# A nanobody against an ASCH domain protein

The target is an ASCH domain-containing protein from the Patescibacteria group. The site is a surface of β-strands with a neighbouring, largely hydrophobic loop.

Target sequence: MGEIITYKSSPISKYCQMKFGDGDRILISVARSGIKIVKLKWAGLVPSETIFQISTADLFSDNYKFARGRLTERSFALDMLDVFKEIFLKLDSLNEVKEELNLIFVK

Starting nanobody (VHH) sequence: QVQLQESGGGLVQAGGSLRLSCAASGNTDLIYIMGWYRQAPGKEREFVAGILGSTTYYADSVKGRFTISRDNAKNTVYLQMNSLKPEDTAVYYCAAADVMNDYRYWGQGTQVTVSS

Predicted starting complex, target first:
């Protein structure tokens, strides 16, 4: 039930804006340095809350059992945008996004 | 690292129009969100308009009068300001957000003065 509003890709970064049925919007930003997901606040089109953030180095550390071992450090971070898109398109709300991220990235 | 340069400010009579421009240069690969803020004497800087891809948003006080747009090829945002009122008098600042690094870039500002 998520909806993609904007998607853009370049050689060194990707981003995706998504909207959910409750009106909440997020911005998923992925670069070689890592992944950041923020809530967009309509009053100003300015990020109001960091929902999730992880550095590329942390993604490949032993502290995260789901994300490790899939791809090279650089390739994995950039590819995660498409993974998040596919997962979040099936979700109905920002709260479900937060819950799903906690299931994916377990310390 | 990112420089923002505003232009297009000036003096205009109430009911008139101005078009502001802001050119971004430098390392703009992580600059997805750009917009305009303004600050009148004795007041706090306030949001005016923002743009992310095709999505635009406006402060209530300017809806229907101001239009933000972006030329991605030039990394330039525009603010078309119509039906100007004396309360629109302020220094207008271009802003760009680097969400990944929690940093916001500001231009030097351009003065807009609306006389009655």

Residues are numbered sequentially along each chain, not by an antibody scheme. Every structure and outcome here comes from computer prediction, and none is measured.

At the start, the binder's CDR1 lies against target Ile12, Tyr15 and Pro47, CDR2 reaches target Gln17 and Trp42, and CDR3 covers the strands around target Leu27 and Lys36. Each variant is made from the best design so far, called the working design, and compared with it.

## A97T

Binder Ala97, in CDR3, has no steady contact with the target. With threonine here, where does predicted binding land relative to the working design?

Above it. Thr97 rests against target Pro47, so the slightly larger side chain probably spans a gap that alanine leaves open. A97T is carried forward.

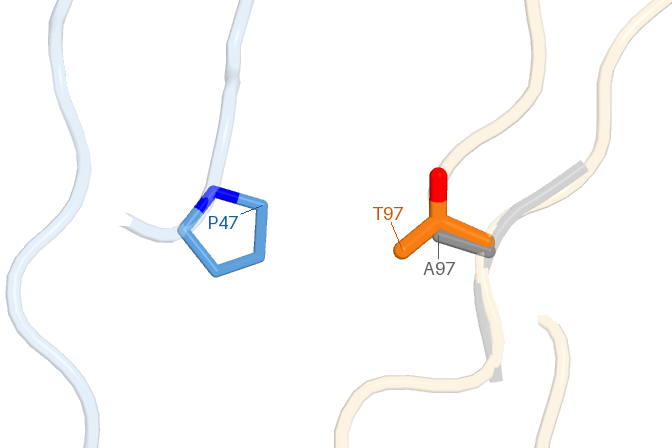
A97T near target Pro47, with the old side chain in gray, the new one in orange and target residues in blue. These views use one predicted model apiece and draw its polar contacts as dashes; the text counts only contacts that most of the models share.

## G53N

Binder Gly53, in CDR2, only grazes target Thr6 and Tyr15. Could you say whether the binder is predicted to attach better with asparagine here?

No, about as before. Asn53 leans on target Thr6, while binder Ile33 loses target Pro47, and the gain and loss may cancel. The working design stays as it is.

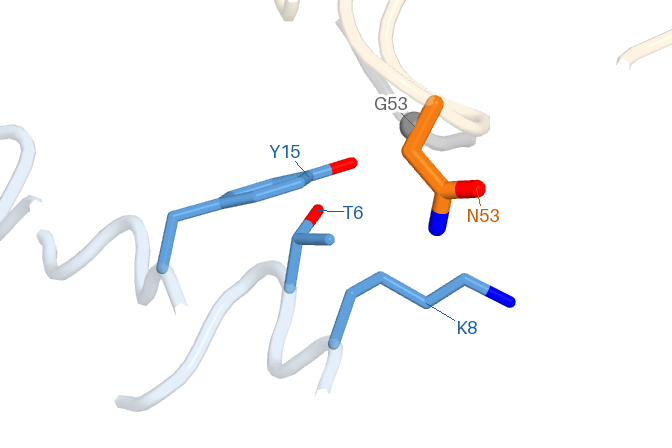
G53N beside target Thr6, Lys8 and Tyr15.

## Y32F/I33L/G50Y/Y57G

In CDR1, Tyr32 lies against target Tyr15 and hydrogen-bonds to target Ser29, while Ile33 meets target Pro47. In CDR2, Gly50 brushes target Leu45, and Tyr57 covers the target loop from Trp42 to Leu45. True or false: these four mutations change predicted binding very little.

False; it deteriorates sharply, and no reliable placement of the binder emerges. Losing a hydroxyl at 32, adding bulk at 50 or removing the ring at 57 could each hurt, but this variant cannot separate them.

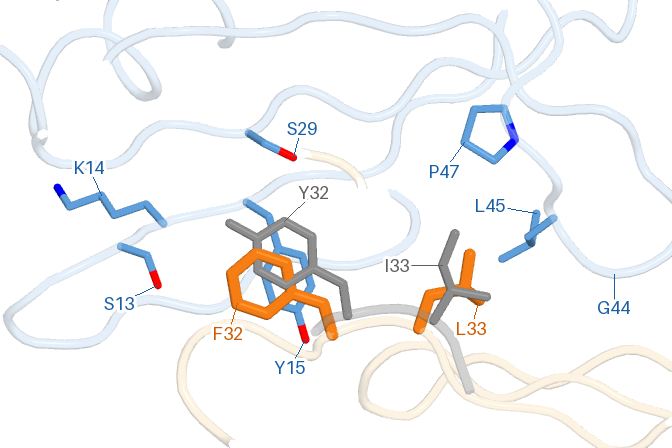
Y32F/I33L with target residues including Tyr15, Ser29 and Pro47.

## I51F

Binder Ile51, in CDR2, makes only glancing contact with target Leu45. Where does the phenylalanine variant land in the predictions?

Far below the working design. Phe51 still hardly reaches the target, but contacts shift elsewhere. Some appear, such as binder Tyr32 with target Leu27, while binder Asp29 loses its backbone hydrogen bond to target Ser13 and binder Ile33 leaves target Pro47. Position 51 usually faces into a nanobody's fold, so the ring may disturb the loops from beneath.

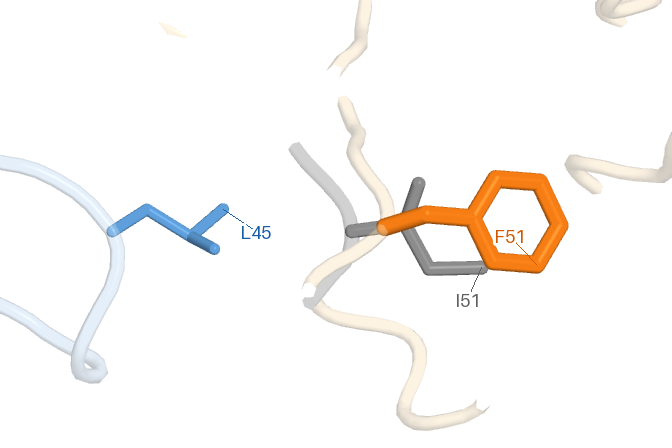
I51F next to target Leu45.

## D102Y

Binder Asp102, in CDR3, forms a salt bridge with target Lys36. Would you expect the binder to attach better with tyrosine in its place?

No, it is predicted to attach far less well, and its position on the target becomes uncertain. Tyrosine is bulky and uncharged, so losing the charge pair is a likely cause.

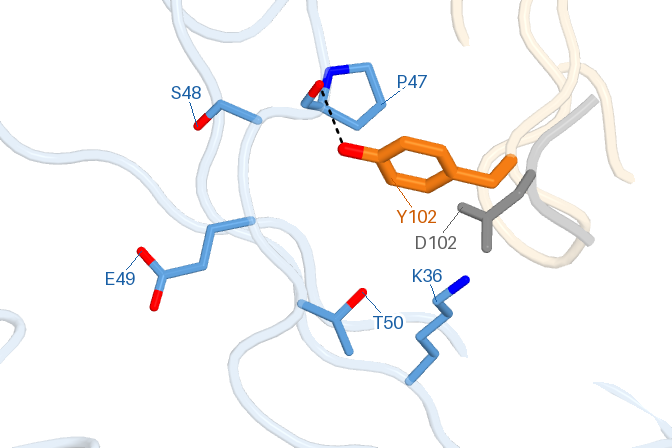
D102Y with target residues including Lys36, Pro47 and Glu49.

## T55Y

Binder Thr55, in CDR2, hydrogen-bonds to target Gln17 and touches target Trp42. True or false: tyrosine here makes little difference to modelled binding.

False; it improves. Tyr55 reaches the target's Ile5, Thr6, Ala43 and Leu45, and hydrogen-bonds to target Arg25 and the Ala43 backbone. The long ring with its polar tip seems to link strands and loop, outweighing the contacts that binder Asp29 loses with target Ile12 and Ser13. T55Y joins the working design.

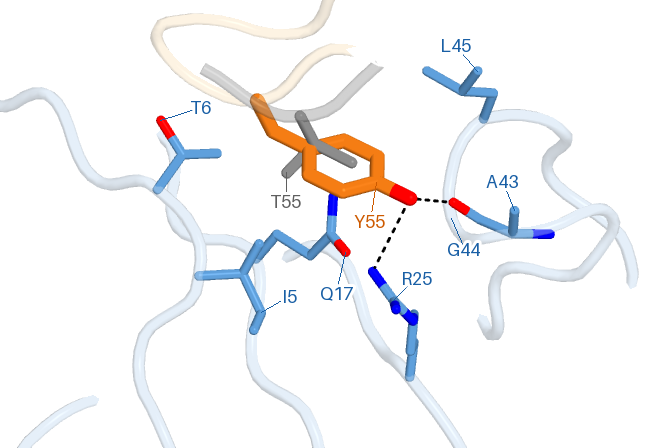
T55Y among target residues including Ile5, Thr6, Arg25 and Ala43.

## I51F/S54R/Y55T/Y57E

All four positions lie in the binder's CDR2. Ile51 grazes target Leu45, Ser54 hydrogen-bonds to target Thr6, Tyr55 links strands and loop, and Tyr57 rests on target Ala43 and Leu45. Where does this variant's computed binding land?

Far below that of the working design. Glu57 gains a salt bridge with target Arg25, but Arg54 loses the serine's hydrogen bonds and Thr55 reaches only target Ile5 and Thr6. I51F, already harmful alone, may contribute. A new charge pair evidently does not guarantee a better interface.

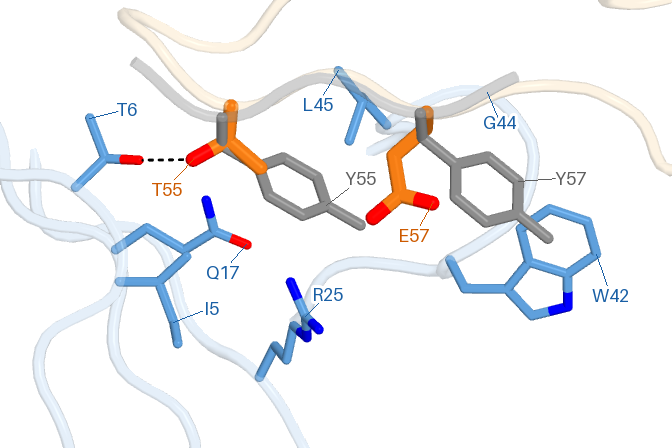
Y55T/Y57E with target residues including Ile5, Thr6, Arg25 and Leu45.

## G50R

Binder Gly50, at the base of CDR2, scarcely meets target Leu45. Can you say whether arginine gives better predicted attachment?

No, it gives much poorer attachment, with no dependable model of the complex. Glycine may be leaving room for the target loop, room that a long, charged side chain would occupy.

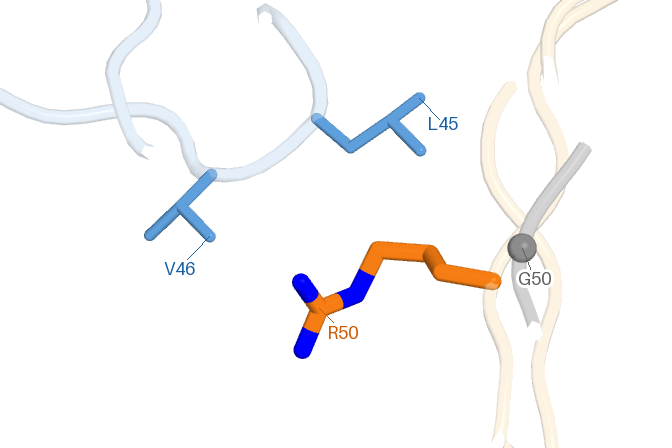
G50R beside target Leu45 and Val46.

## Y32N/L52I/G53N/R104L

In CDR1, Tyr32 contacts target Tyr15 and Ser29. In CDR2, Leu52 lies against target Thr6, Tyr15 and Gln17, while Gly53 skims the first two. In CDR3, Arg104 just reaches target Val46. True or false: together these mutations leave predicted binding nearly unchanged.

False; it improves, and all four are carried forward. Asn32 sits against target Tyr15 and Leu27, Ile52 keeps target Tyr15, and Leu104 remains peripheral. Asn53 nestles among target Thr6, Lys8 and Tyr15, hydrogen-bonding to Thr6 and the backbone of target Tyr7. Binder Asp29 regains its contacts, although binder Tyr55 lets go of the loop.

G53N alone made little difference, so the other mutations may help seat the asparagine, but no single one can take the credit.

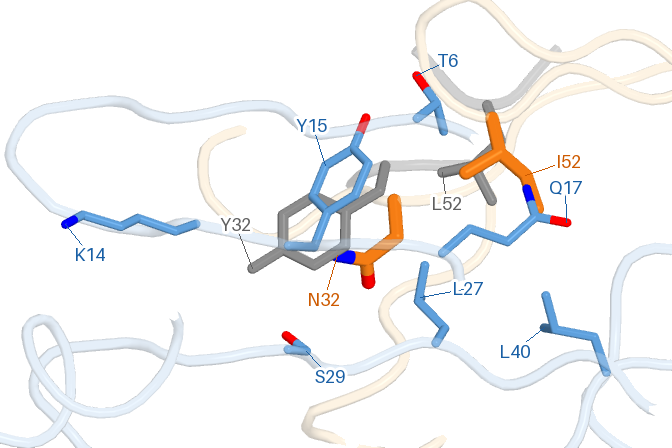
Y32N/L52I with target residues including Tyr15, Gln17, Leu27 and Ser29.

## N32L/M34V/G35W/S54H

In CDR1, Asn32 contacts target Tyr15 and Leu27, while Met34 and Gly35 hardly touch target Leu45. In CDR2, Ser54 hydrogen-bonds to target Thr6. Where do the predictions place this variant?

Far below the working design, with no trustworthy binding arrangement. Tryptophan in place of glycine could crowd the interface, and histidine could disrupt the bonds to target Thr6, but the cause is unresolved.

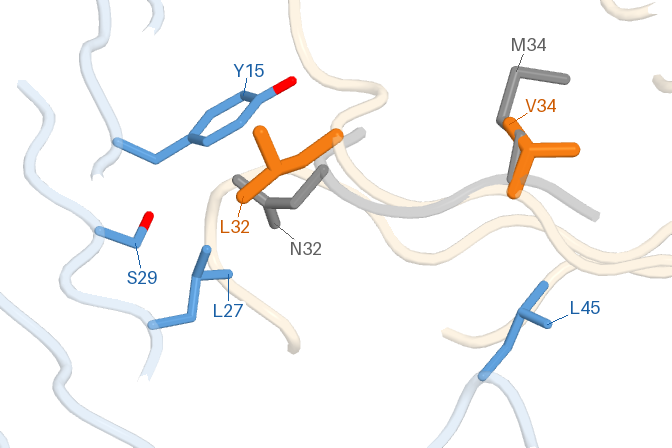
N32L/M34V laid onto the earlier design's pose, with target Tyr15, Leu27, Ser29 and Leu45.

## S54D

Binder Ser54 holds target Thr6 through both backbone and side-chain hydrogen bonds. Could you say whether aspartate is predicted to attach better?

No, about the same. Asp54 still hydrogen-bonds to target Thr6, though the backbone bond goes and binder Tyr57 loses target Ala43. Another small polar residue apparently serves here, and the working design keeps serine.

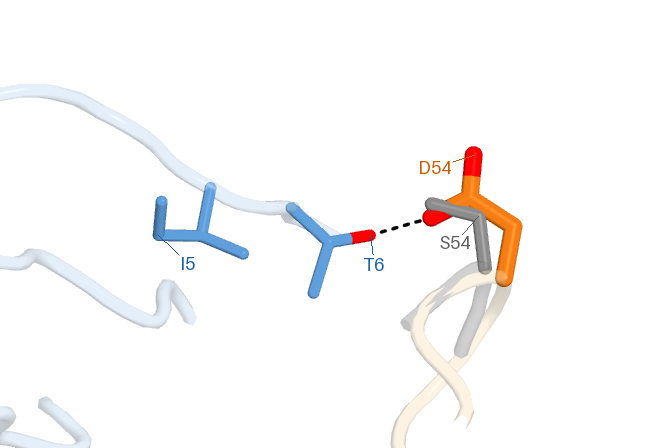
S54D next to target Ile5 and Thr6.

## N53K

Binder Asn53 fits against target Thr6, Lys8 and Tyr15, with hydrogen bonds to Thr6 and the target's Tyr7 backbone. True or false: lysine here changes computed binding very little.

False; it deteriorates greatly, and the binder can no longer be placed with confidence. Lysine lacks the compact amide that both donates and accepts hydrogen bonds, and its positive charge may be repelled by target Lys8.

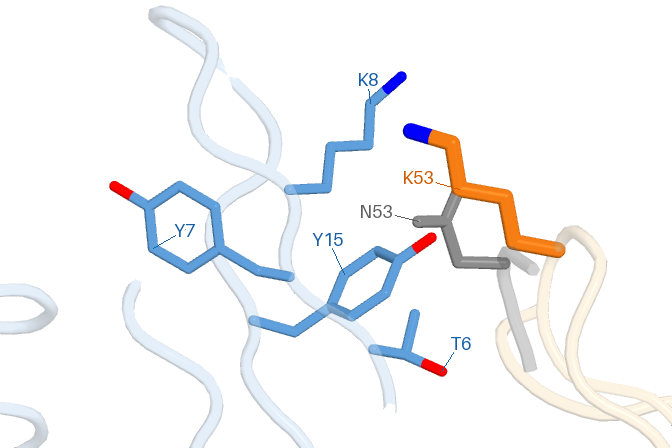
N53K with target Thr6, Tyr7, Lys8 and Tyr15.

## Y55T

Binder Tyr55 now lies across target Ile5, Thr6, Gln17 and Arg25. Where does a return to threonine land in predicted binding?

Below the working design. Thr55 hydrogen-bonds to target Gln17 but covers less surface. Binder Ile52 shifts from target Tyr15 to Leu40, and binder Asn53 loses its hydrogen bond to target Thr6 and its contact with target Lys8. The ring therefore seems to steady its CDR2 neighbours as well, and it stays.

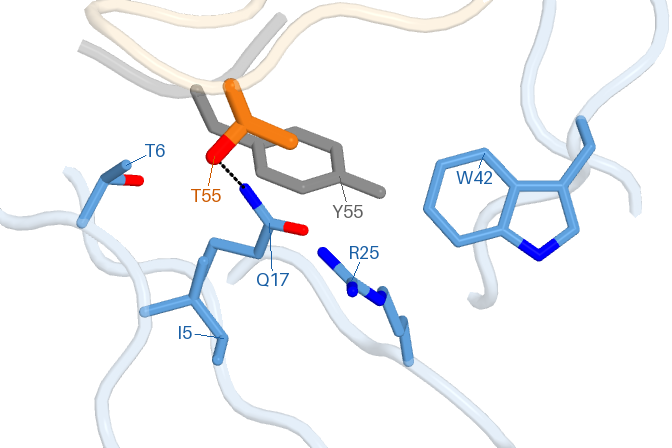
Y55T with target Ile5, Thr6, Gln17, Arg25 and Trp42.

## D102E

Binder Asp102 pairs with target Lys36, and glutamate is one methylene longer. Would you say the modelled binder attaches better after this mutation?

No, about as before. Glu102 keeps the salt bridge and also lies along the lysine, whose backbone hydrogen bond with the binder passes from Val99 to Met100. Set beside D102Y, this suggests that charge matters more than exact length. Asp102 remains.

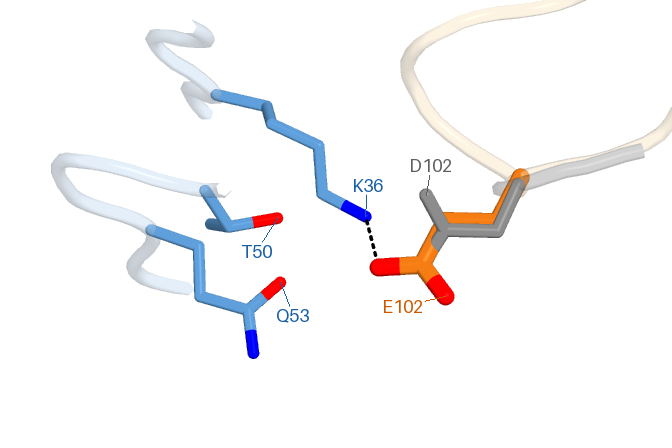
D102E beside target Lys36, Thr50 and Gln53.

## L30A/G50L/D102G/L104Y

Binder Leu30, in CDR1, brushes target Ser13 and Ala31. Binder Gly50 and Leu104 lightly touch the target loop at Leu45, and binder Asp102 supplies the salt bridge to target Lys36. True or false: this set of mutations has little effect on predicted binding.

False; it falls steeply, and no convincing complex is found. The lost charge at 102 and the added bulk at 50 both echo earlier losses, though neither is isolated here.

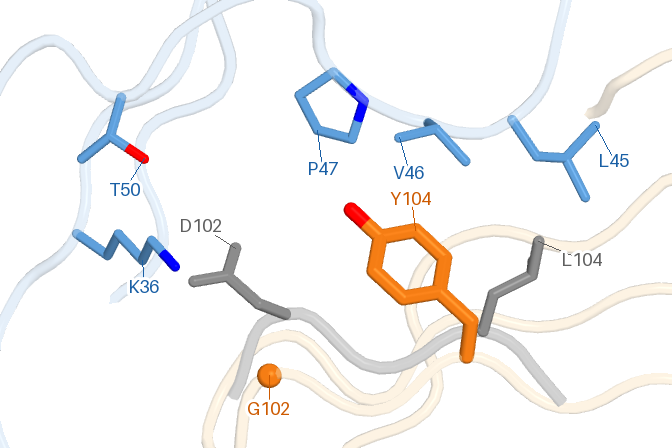
D102G/L104Y laid onto the earlier design's pose, with target residues including Lys36, Leu45 and Val46.

## G50K

Binder Gly50 still has only faint contact with target Leu45. Where does the lysine variant land in the predictions?

Far below the working design. Lys50 hydrogen-bonds to the backbone of target Gly44, but binder Ile33 and framework Tyr37 both lose hold of target Leu45. With arginine also failing alone, and tyrosine and leucine appearing in losing combinations, the likely explanation is that the target loop needs this space.

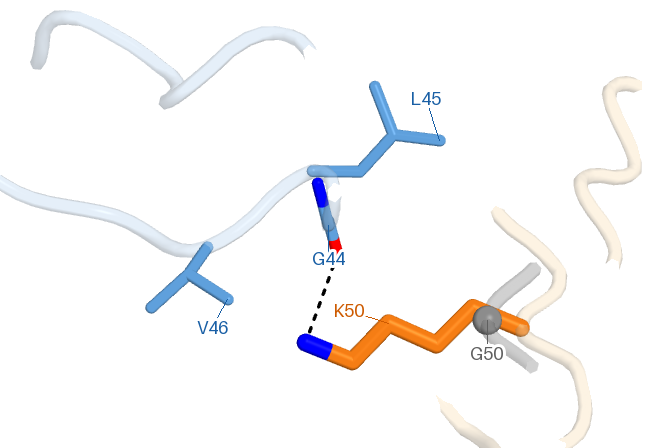
G50K with target Gly44, Leu45 and Val46.

## Y32N/L52I/G53N/T55Y/A97T/R104L

The best design overall carries these six mutations. It is predicted to bind far better than the starting nanobody, and its interface is modelled with confidence.

Final sequence: QVQLQESGGGLVQAGGSLRLSCAASGNTDLINIMGWYRQAPGKEREFVAGIINSYTYYADSVKGRFTISRDNAKNTVYLQMNSLKPEDTAVYYCAATDVMNDYLYWGQGTQVTVSS

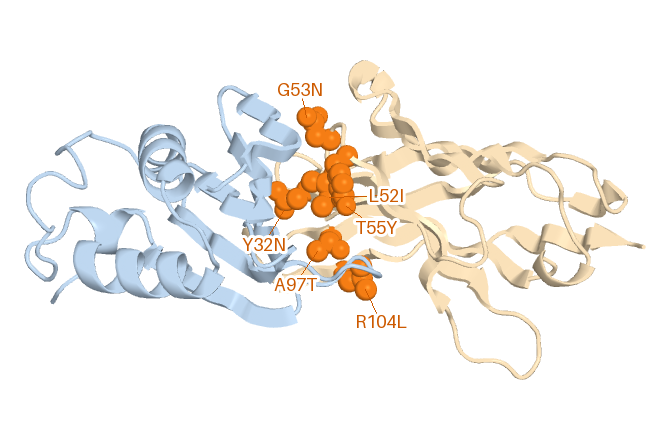
The whole final complex, with the target in pale blue, the binder in pale orange and side chains that differ from the start as orange spheres.

What, then, does this target want from a binder? Along the target strand from Ile5 to Lys8, the predictions favor compact hydrogen-bonding residues in CDR2: asparagine at 53, in the company of Asn32 and Ile52, and serine or aspartate at 54. Beside them, they prefer a broad tyrosine ring to threonine at 55.

In CDR3, they favor an acidic residue at 102 opposite target Lys36, and threonine over alanine at 97. Binder Val99 and Met100 provide hydrophobic cover for the neighbouring strands, although no variant tests them. The target loop around Leu45 is held by binder Ile33, Tyr37, Phe47, Tyr57 and Thr97, through nonpolar contact and hydrogen bonds to its backbone.

The predictions argue against a large side chain at binder position 50, phenylalanine at 51, lysine at 53 and loss of the negative charge at 102. As Gly50 and Ile51 suggest, a residue that hardly meets the target is not necessarily free to change.